Fitting a nanobody to the endoribonuclease YbeY

The site on the bacterial endoribonuclease YbeY posed a problem of mixed chemistry. Its helices and loops placed acidic and polar side chains among aromatic and aliphatic ones, and covering such a surface means paying to strip water from its polar groups. All structures and binding effects described here were predicted by a model, and experiments might show otherwise.

Target sequence: MISLSINYKVKMPLIFGGFLKKISKVTSTKLKVKKEMDVSLVFVGEMRMKKLNAIYRGQDEVTDVLSFGEVNEIVICFKQAKRQATSSDTSIKQEVGFLFSHGLLHLLGYTHNTGSKYKKMIGLQEDILKKSLKS

Starting nanobody: QVQLQESGGGLVQAGGSLRLSCAASGYTVSKYVNGWYRQAPGKEREFVAAIFTDGNAVYADSVKGRFTISRDNAKNTVYLQMNSLKPEDTAVYYCAARRSPSGRVLYWGQGTQVTVSS

Predicted complex (target, then binder):
């Protein structure tokens, strides 16, 4: 069972809180998550994301999503997600959902250090998103 | 404006080799996750290989040991060396870029045909 808390550290339209909670439910059901998990999702700006990425990944640049397993926290840079939605010709809702599902899969122990694991993670993200977009 | 231009496709006999190139402009290949996908007639597009920002590479099981993805940061170009080619490798090959392993493909190339004859 995944319980989601959302914190907005940047000014952005409040969008899709119910959708993100639905992604959590679909993920929990699909992967048969038995443990209670309290997950924190935080939306941040570019400066904070760049600092976090430098500290924890050694990369001094903005990225889209980071996951912190010890504290069950997912951090998304909203402005980066918006640029990615535009570049991939998709909605902001879909891109944020795709990134959030990636973060959830990492908290659940999924990795992409082999080609088959990478393909599996991407496929799970796509399936979770597709199921969550259905009303 | 981002552009990805594939080259190096063609007709080759089974057991042969090809090297595909993907010249990128509008972004820096070393700061993105670059990959190759392929689509055979009547099939869905499938993952072939990716090279991550740290230089580590991952491969589909069907090509592991035969294909090598690499990049030349000075030329801003991504390569796919394809050895020991099989008729089953026949497909249109697309290069692609993602911002990170987590996001969708942001940029696709137009594709280059690889045809492996028996």

Residues are numbered sequentially along each chain, not by an antibody scheme. The starting nanobody met the target mainly through its CDR3 loop, with help from CDR2 and the framework. It served as the first reference, the best design so far, from which each candidate was made and against which it was judged.

1. V33F, in CDR1, sent computed binding sharply down. The binder's Val33 had only grazed the target's Tyr118. With phenylalanine there, the nanobody could not be placed reliably, so no new contacts were available to explain the loss.

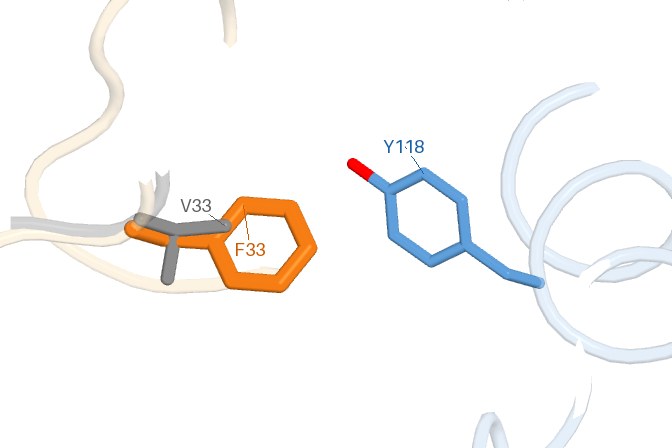
V33F beside target Tyr118, with the old side chain gray, the new one orange and target residues blue. Each close-up shows one of several predicted models, with close polar atoms joined by dashes; some don't hold up in repeat predictions, and the text doesn't count them.

2. With Y59R/L106Y, computed binding went down. In CDR2, position 59 stayed at the margin of the interface. In CDR3, Tyr106 kept leucine's contacts with target Gln84 and Ser87, reached Arg83 and hydrogen-bonded to Ser87. The binder's Arg104 gained a hydrogen bond to target Gln94, while its Arg99 lost one to the backbone of target Val62. Neither substitution could be blamed alone.

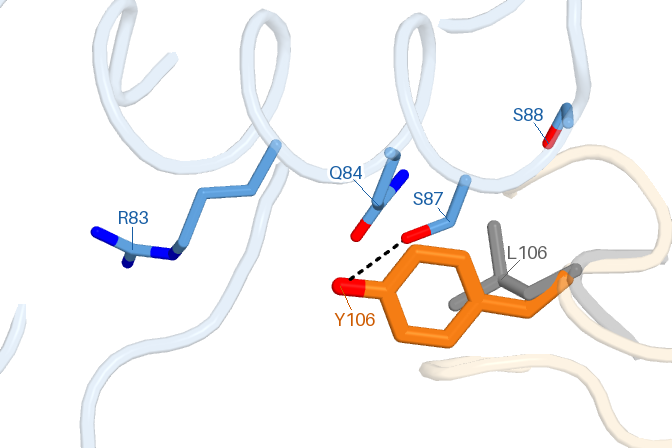
L106Y with target Arg83, Gln84, Ser87 and Ser88.

3. V58I left computed binding about level. Like valine, the longer CDR2 side chain rested against target Asn113, Thr114, Gly115 and Tyr118. The extra carbon found no new partner, and the binder's Phe47 and Phe52 lost packing on that patch. The reference stood.

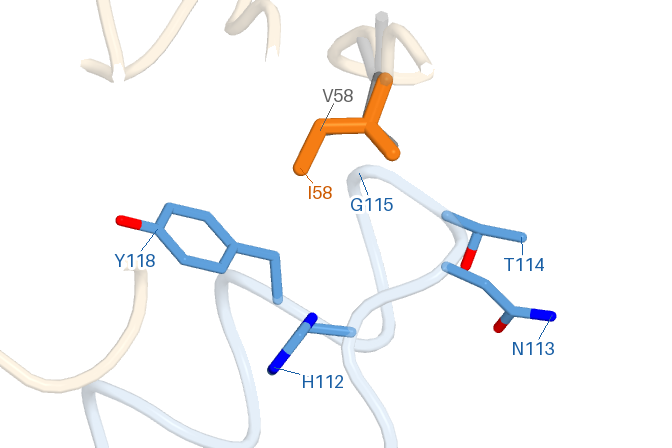
V58I with target His112 through Gly115 and Tyr118.

4. F52Y/Y107A brought computed binding down steeply. The binder's Phe52, in CDR2, had lain against target Tyr118, and its Tyr107, in CDR3, against target Ser87. No trustworthy complex emerged to show whether the added hydroxyl, the deleted ring or both were responsible.

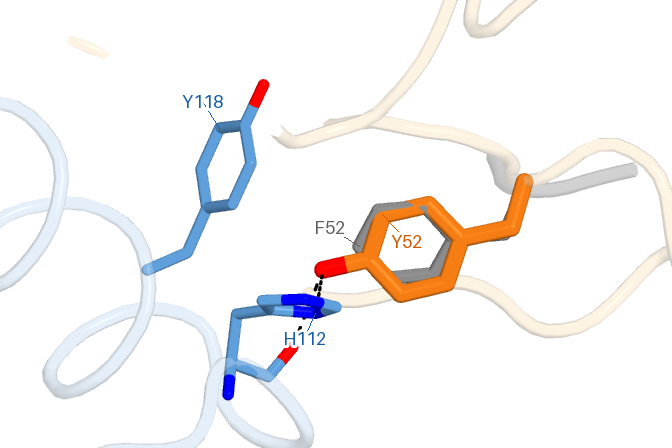
F52Y near target His112 and Tyr118.

5. R104T/L106P, both in CDR3, drove computed binding far down. Arg104 had formed a salt bridge with target Glu95 and leaned on Phe98, while the binder's Leu106 had covered target Gln84 and Ser87. The new arrangement was uncertain, but losing a charge while restricting the backbone with proline may have unsettled the loop.

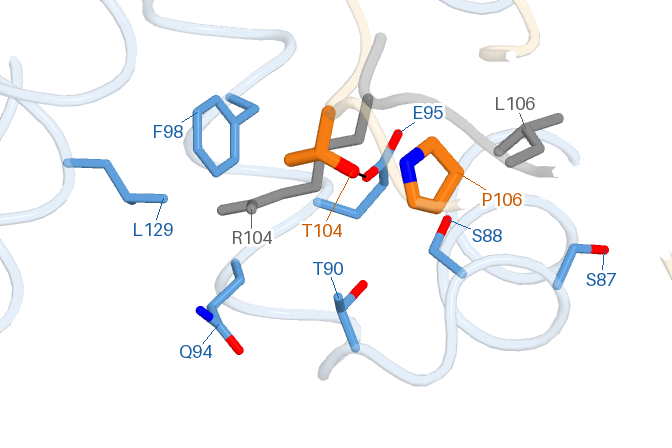
R104T/L106P with target residues including Ser87, Glu95 and Phe98.

6. For V58I/S102A, computed binding went up, and the pair entered the reference. Ile58 kept valine's partners. In CDR3, Ala102 gave up serine's hydrogen bond to target Asp64 but retained packing against His102 and a backbone hydrogen bond to Gln125. The target's Tyr118 gained packing from binder Arg98 and a hydrogen bond from the backbone of binder Pro101. Since V58I alone had been neutral, S102A probably supplied the gain, perhaps because serine's hydroxyl cost more to desolvate than its bond repaid.

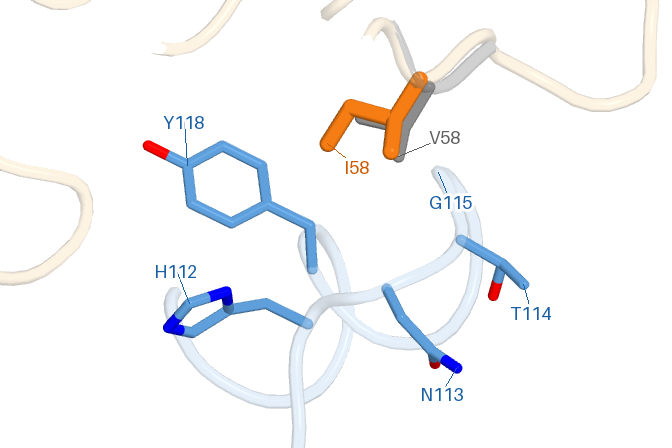
V58I alongside target Asn113, Thr114, Gly115 and Tyr118.

7. R99F raised computed binding and was carried forward. The CDR3 arginine had hydrogen-bonded to the backbone of target Val62 and touched Gln80 and Gln84. Phenylalanine lost that bond but kept both glutamines and spread onto target Thr63 and Asp64, suggesting that a flat ring fitted this polar surface better than a flexible cation. Elsewhere, binder Tyr107 gained packing on target Ser87, while contacts with target Gln59 and Glu61 fell away.

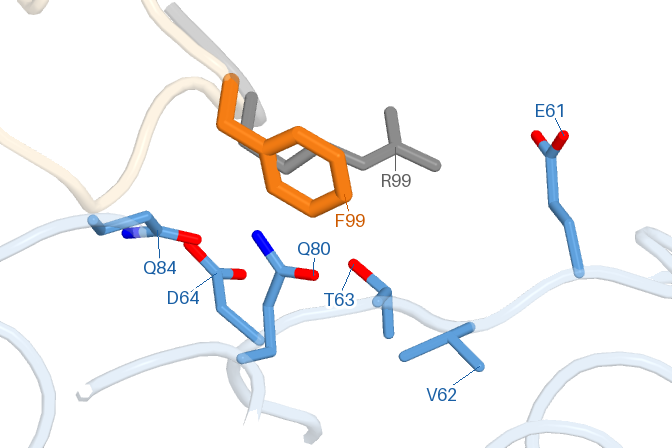
R99F with target Glu61 through Asp64, Gln80 and Gln84.

8. K31R/F99S lowered computed binding. In CDR1, Arg31 turned lysine's glancing contact with target Glu61 into a salt bridge, while the binder's Ser99 replaced the ring's broad packing with a hydrogen bond to target Gln84. The new polar bonds apparently did not repay the lost coverage, though the substitutions were not tested separately.

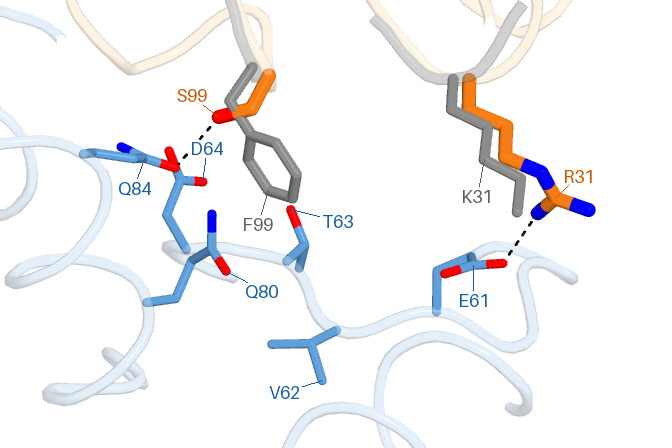
K31R/F99S with target residues including Glu61, Asp64 and Gln84.

9. After K31I/V105F, computed binding dropped a long way. The binder's Ile31 settled against target Glu61, but in CDR3, Phe105 found no lasting partner where valine had brushed target Ser88. The bond from binder Pro101 to target Tyr118 disappeared, although new contacts formed with target His112 and Glu126. These shifts did not clearly explain so large a loss.

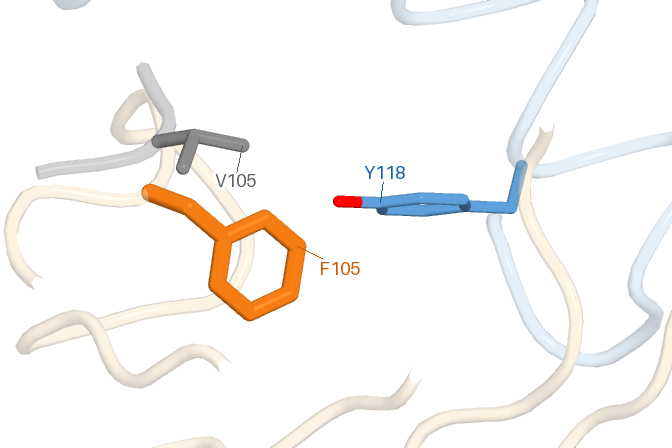
V105F shown with target Tyr118.

10. A102T took computed binding down sharply. Threonine kept alanine's contacts, restored the hydrogen bond to target Asp64 and also touched Val65. Both hydroxyl-bearing residues at this binder position had thus bonded to the aspartate and fared worse than alanine. The spot seemed to favor a small nonpolar group, with threonine's branch possibly adding crowding.

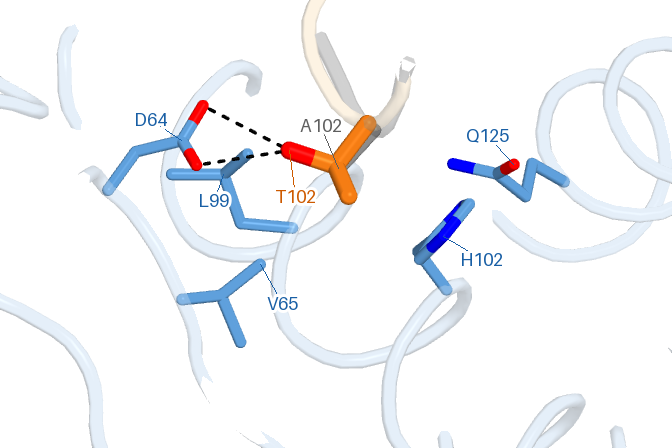
A102T among target Asp64, Val65, Leu99, His102 and Gln125.

11. With I58T, computed binding declined. Threonine hydrogen-bonded to the backbone of target Thr114 and Gly115, but of isoleucine's packing it kept only that on Gly115. Target Tyr118 also lost its packing with binder Arg98 and its bond to binder Pro101. Nonpolar coverage appeared more valuable here than added hydrogen bonds.

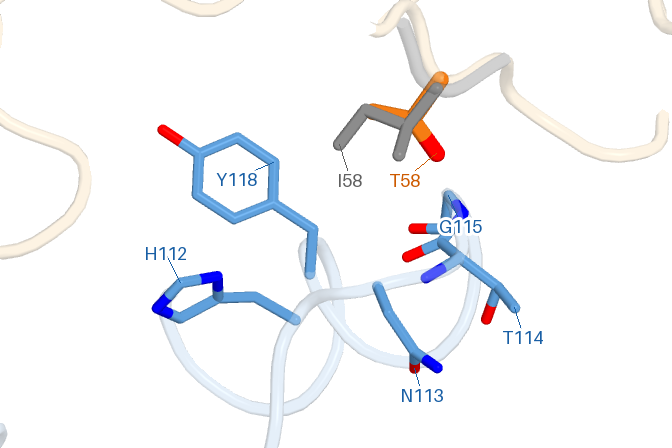
I58T beside target His112 through Gly115 and Tyr118.

12. R104P moved computed binding down. In the reference, this CDR3 arginine rested on target Phe98; proline kept that contact and also met target Glu95. The contacts gave no clear cause, though losing positive charge near a glutamate or stiffening the loop could have mattered.

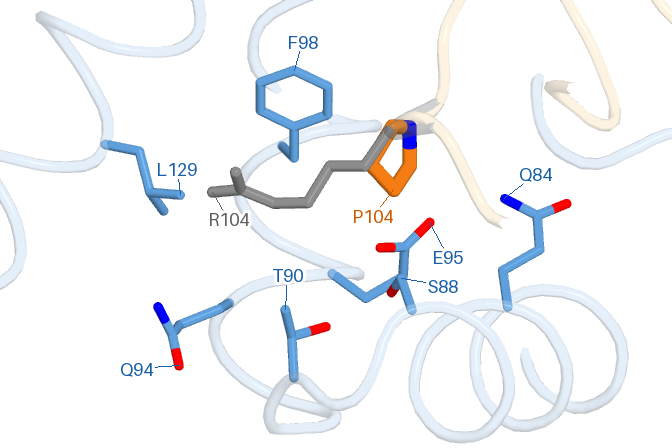
R104P with target residues including Gln94, Glu95 and Phe98.

13. I58E produced a large fall in computed binding. Glutamate still lay against target Asn113 and Thr114 and hydrogen-bonded to the Gly115 backbone, but it no longer covered target Tyr118, which also lost its bond to binder Pro101. This echoed threonine, probably with the further cost of partly burying a charge.

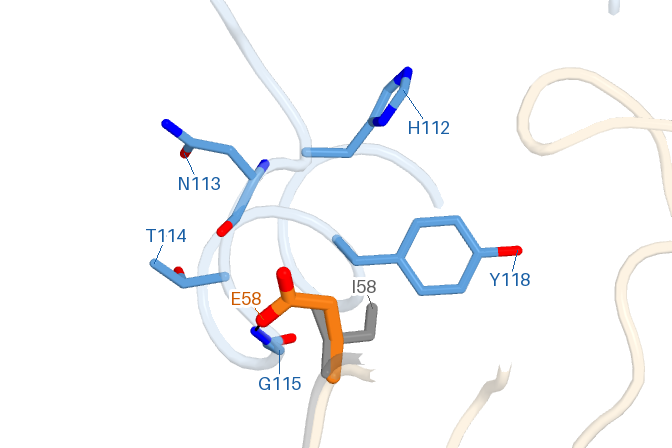
I58E near target Asn113, Thr114, Gly115 and Tyr118.

14. Under G103D, computed binding went far down. This CDR3 glycine had sat just within reach of target Asp64, Gln84, Glu95, Phe98 and Leu99. The candidate had no dependable placement, but an aspartate there would plausibly have met both tight space and repulsion from the target's acids.

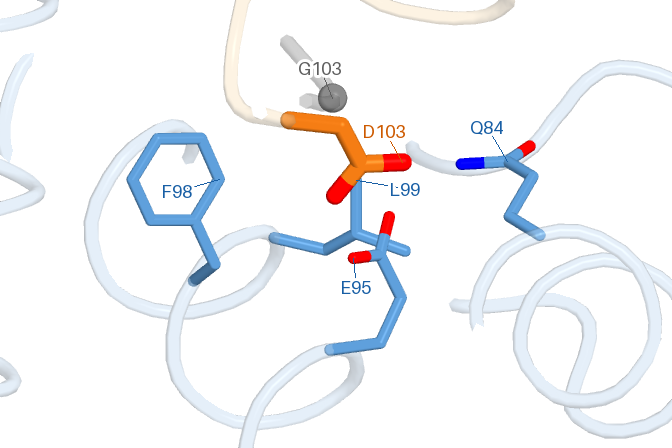
G103D laid onto the reference's pose, with target Gln84, Glu95, Phe98 and Leu99.

15. V33F, now made in the background of V58I/R99F/S102A, sent computed binding up and joined the reference. Valine had no steady target contact, whereas Phe33 packed against target Tyr118. That aromatic pairing apparently outweighed the tyrosine's lost packing with binder Arg98 and lost bond to binder Pro101. The same substitution had been very costly in the first candidate, so the intervening changes may have let the interface accommodate the ring.

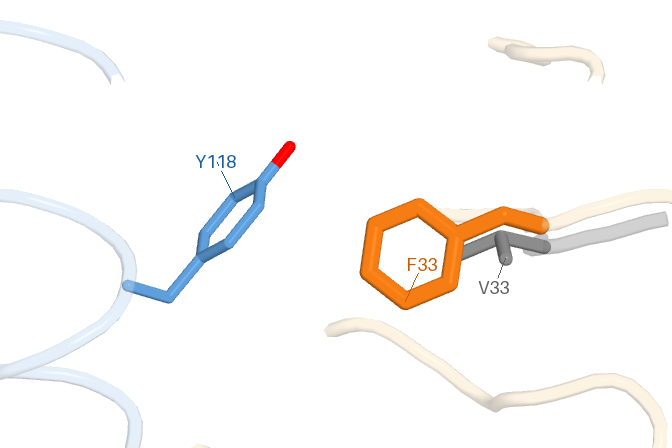
V33F next to target Tyr118.

16. G103W pushed computed binding steeply down. Tryptophan reached target Phe98, Ile122 and Glu126, hydrogen-bonding to the last, but the binder's Leu106 came away from target Ser87. Together with the aspartate result, this suggested that the loop needed glycine's small size or backbone freedom.

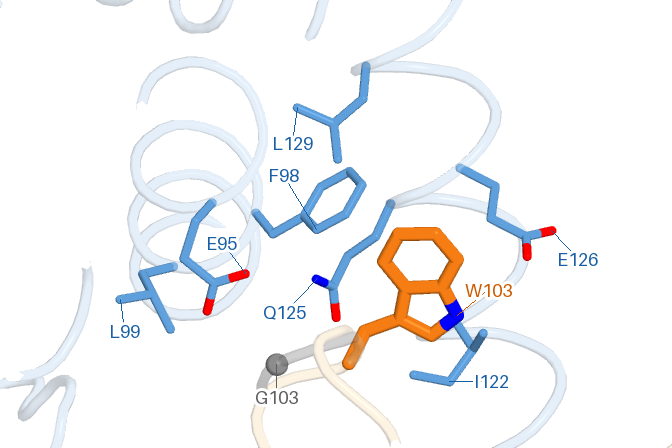
G103W with target residues including Phe98, Ile122 and Glu126.

The best design overall was candidate 15, carrying V33F/V58I/R99F/S102A. Its computed binding was far above that of the start, and its interface was predicted with confidence.

Final nanobody: QVQLQESGGGLVQAGGSLRLSCAASGYTVSKYFNGWYRQAPGKEREFVAAIFTDGNAIYADSVKGRFTISRDNAKNTVYLQMNSLKPEDTAVYYCAARFSPAGRVLYWGQGTQVTVSS

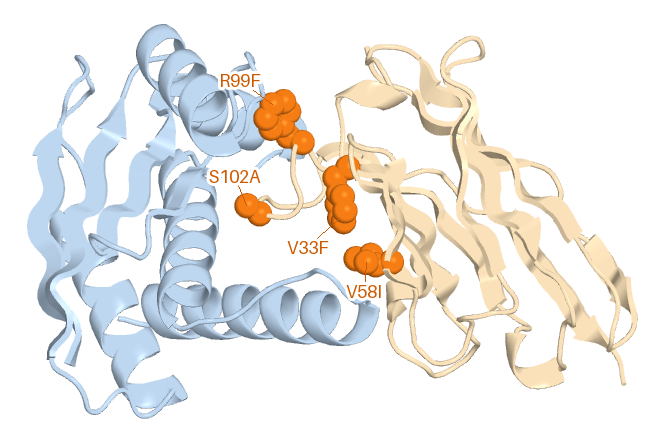
The final complex, with the target pale blue, the binder pale orange and side chains that differ from the start as orange spheres.

The predictions favored an interface carried by CDR3, with an aromatic ring at binder position 99 over target Thr63, Asp64, Gln80 and Gln84, a small alanine at 102 against target His102, glycine at 103, and arginine at 104 beside target Glu95 and Phe98. The binder's Leu106 and Tyr107 covered the area around target Ser87. Its Arg98, Ser100 and Pro101, never varied, met target Tyr118, Asp64 and His112, respectively.

Outside that loop, they favored nonpolar side chains around target Tyr118: the binder's framework Phe47, isoleucine or valine at 58, and phenylalanine at 33 once the other substitutions were present. They disfavored polar or acidic residues at 58, hydroxyls at 102, charge or bulk at 103, and proline at 104. On this target, an added hydrogen bond or salt bridge was a poor guide to predicted binding, especially when it came at the expense of packing.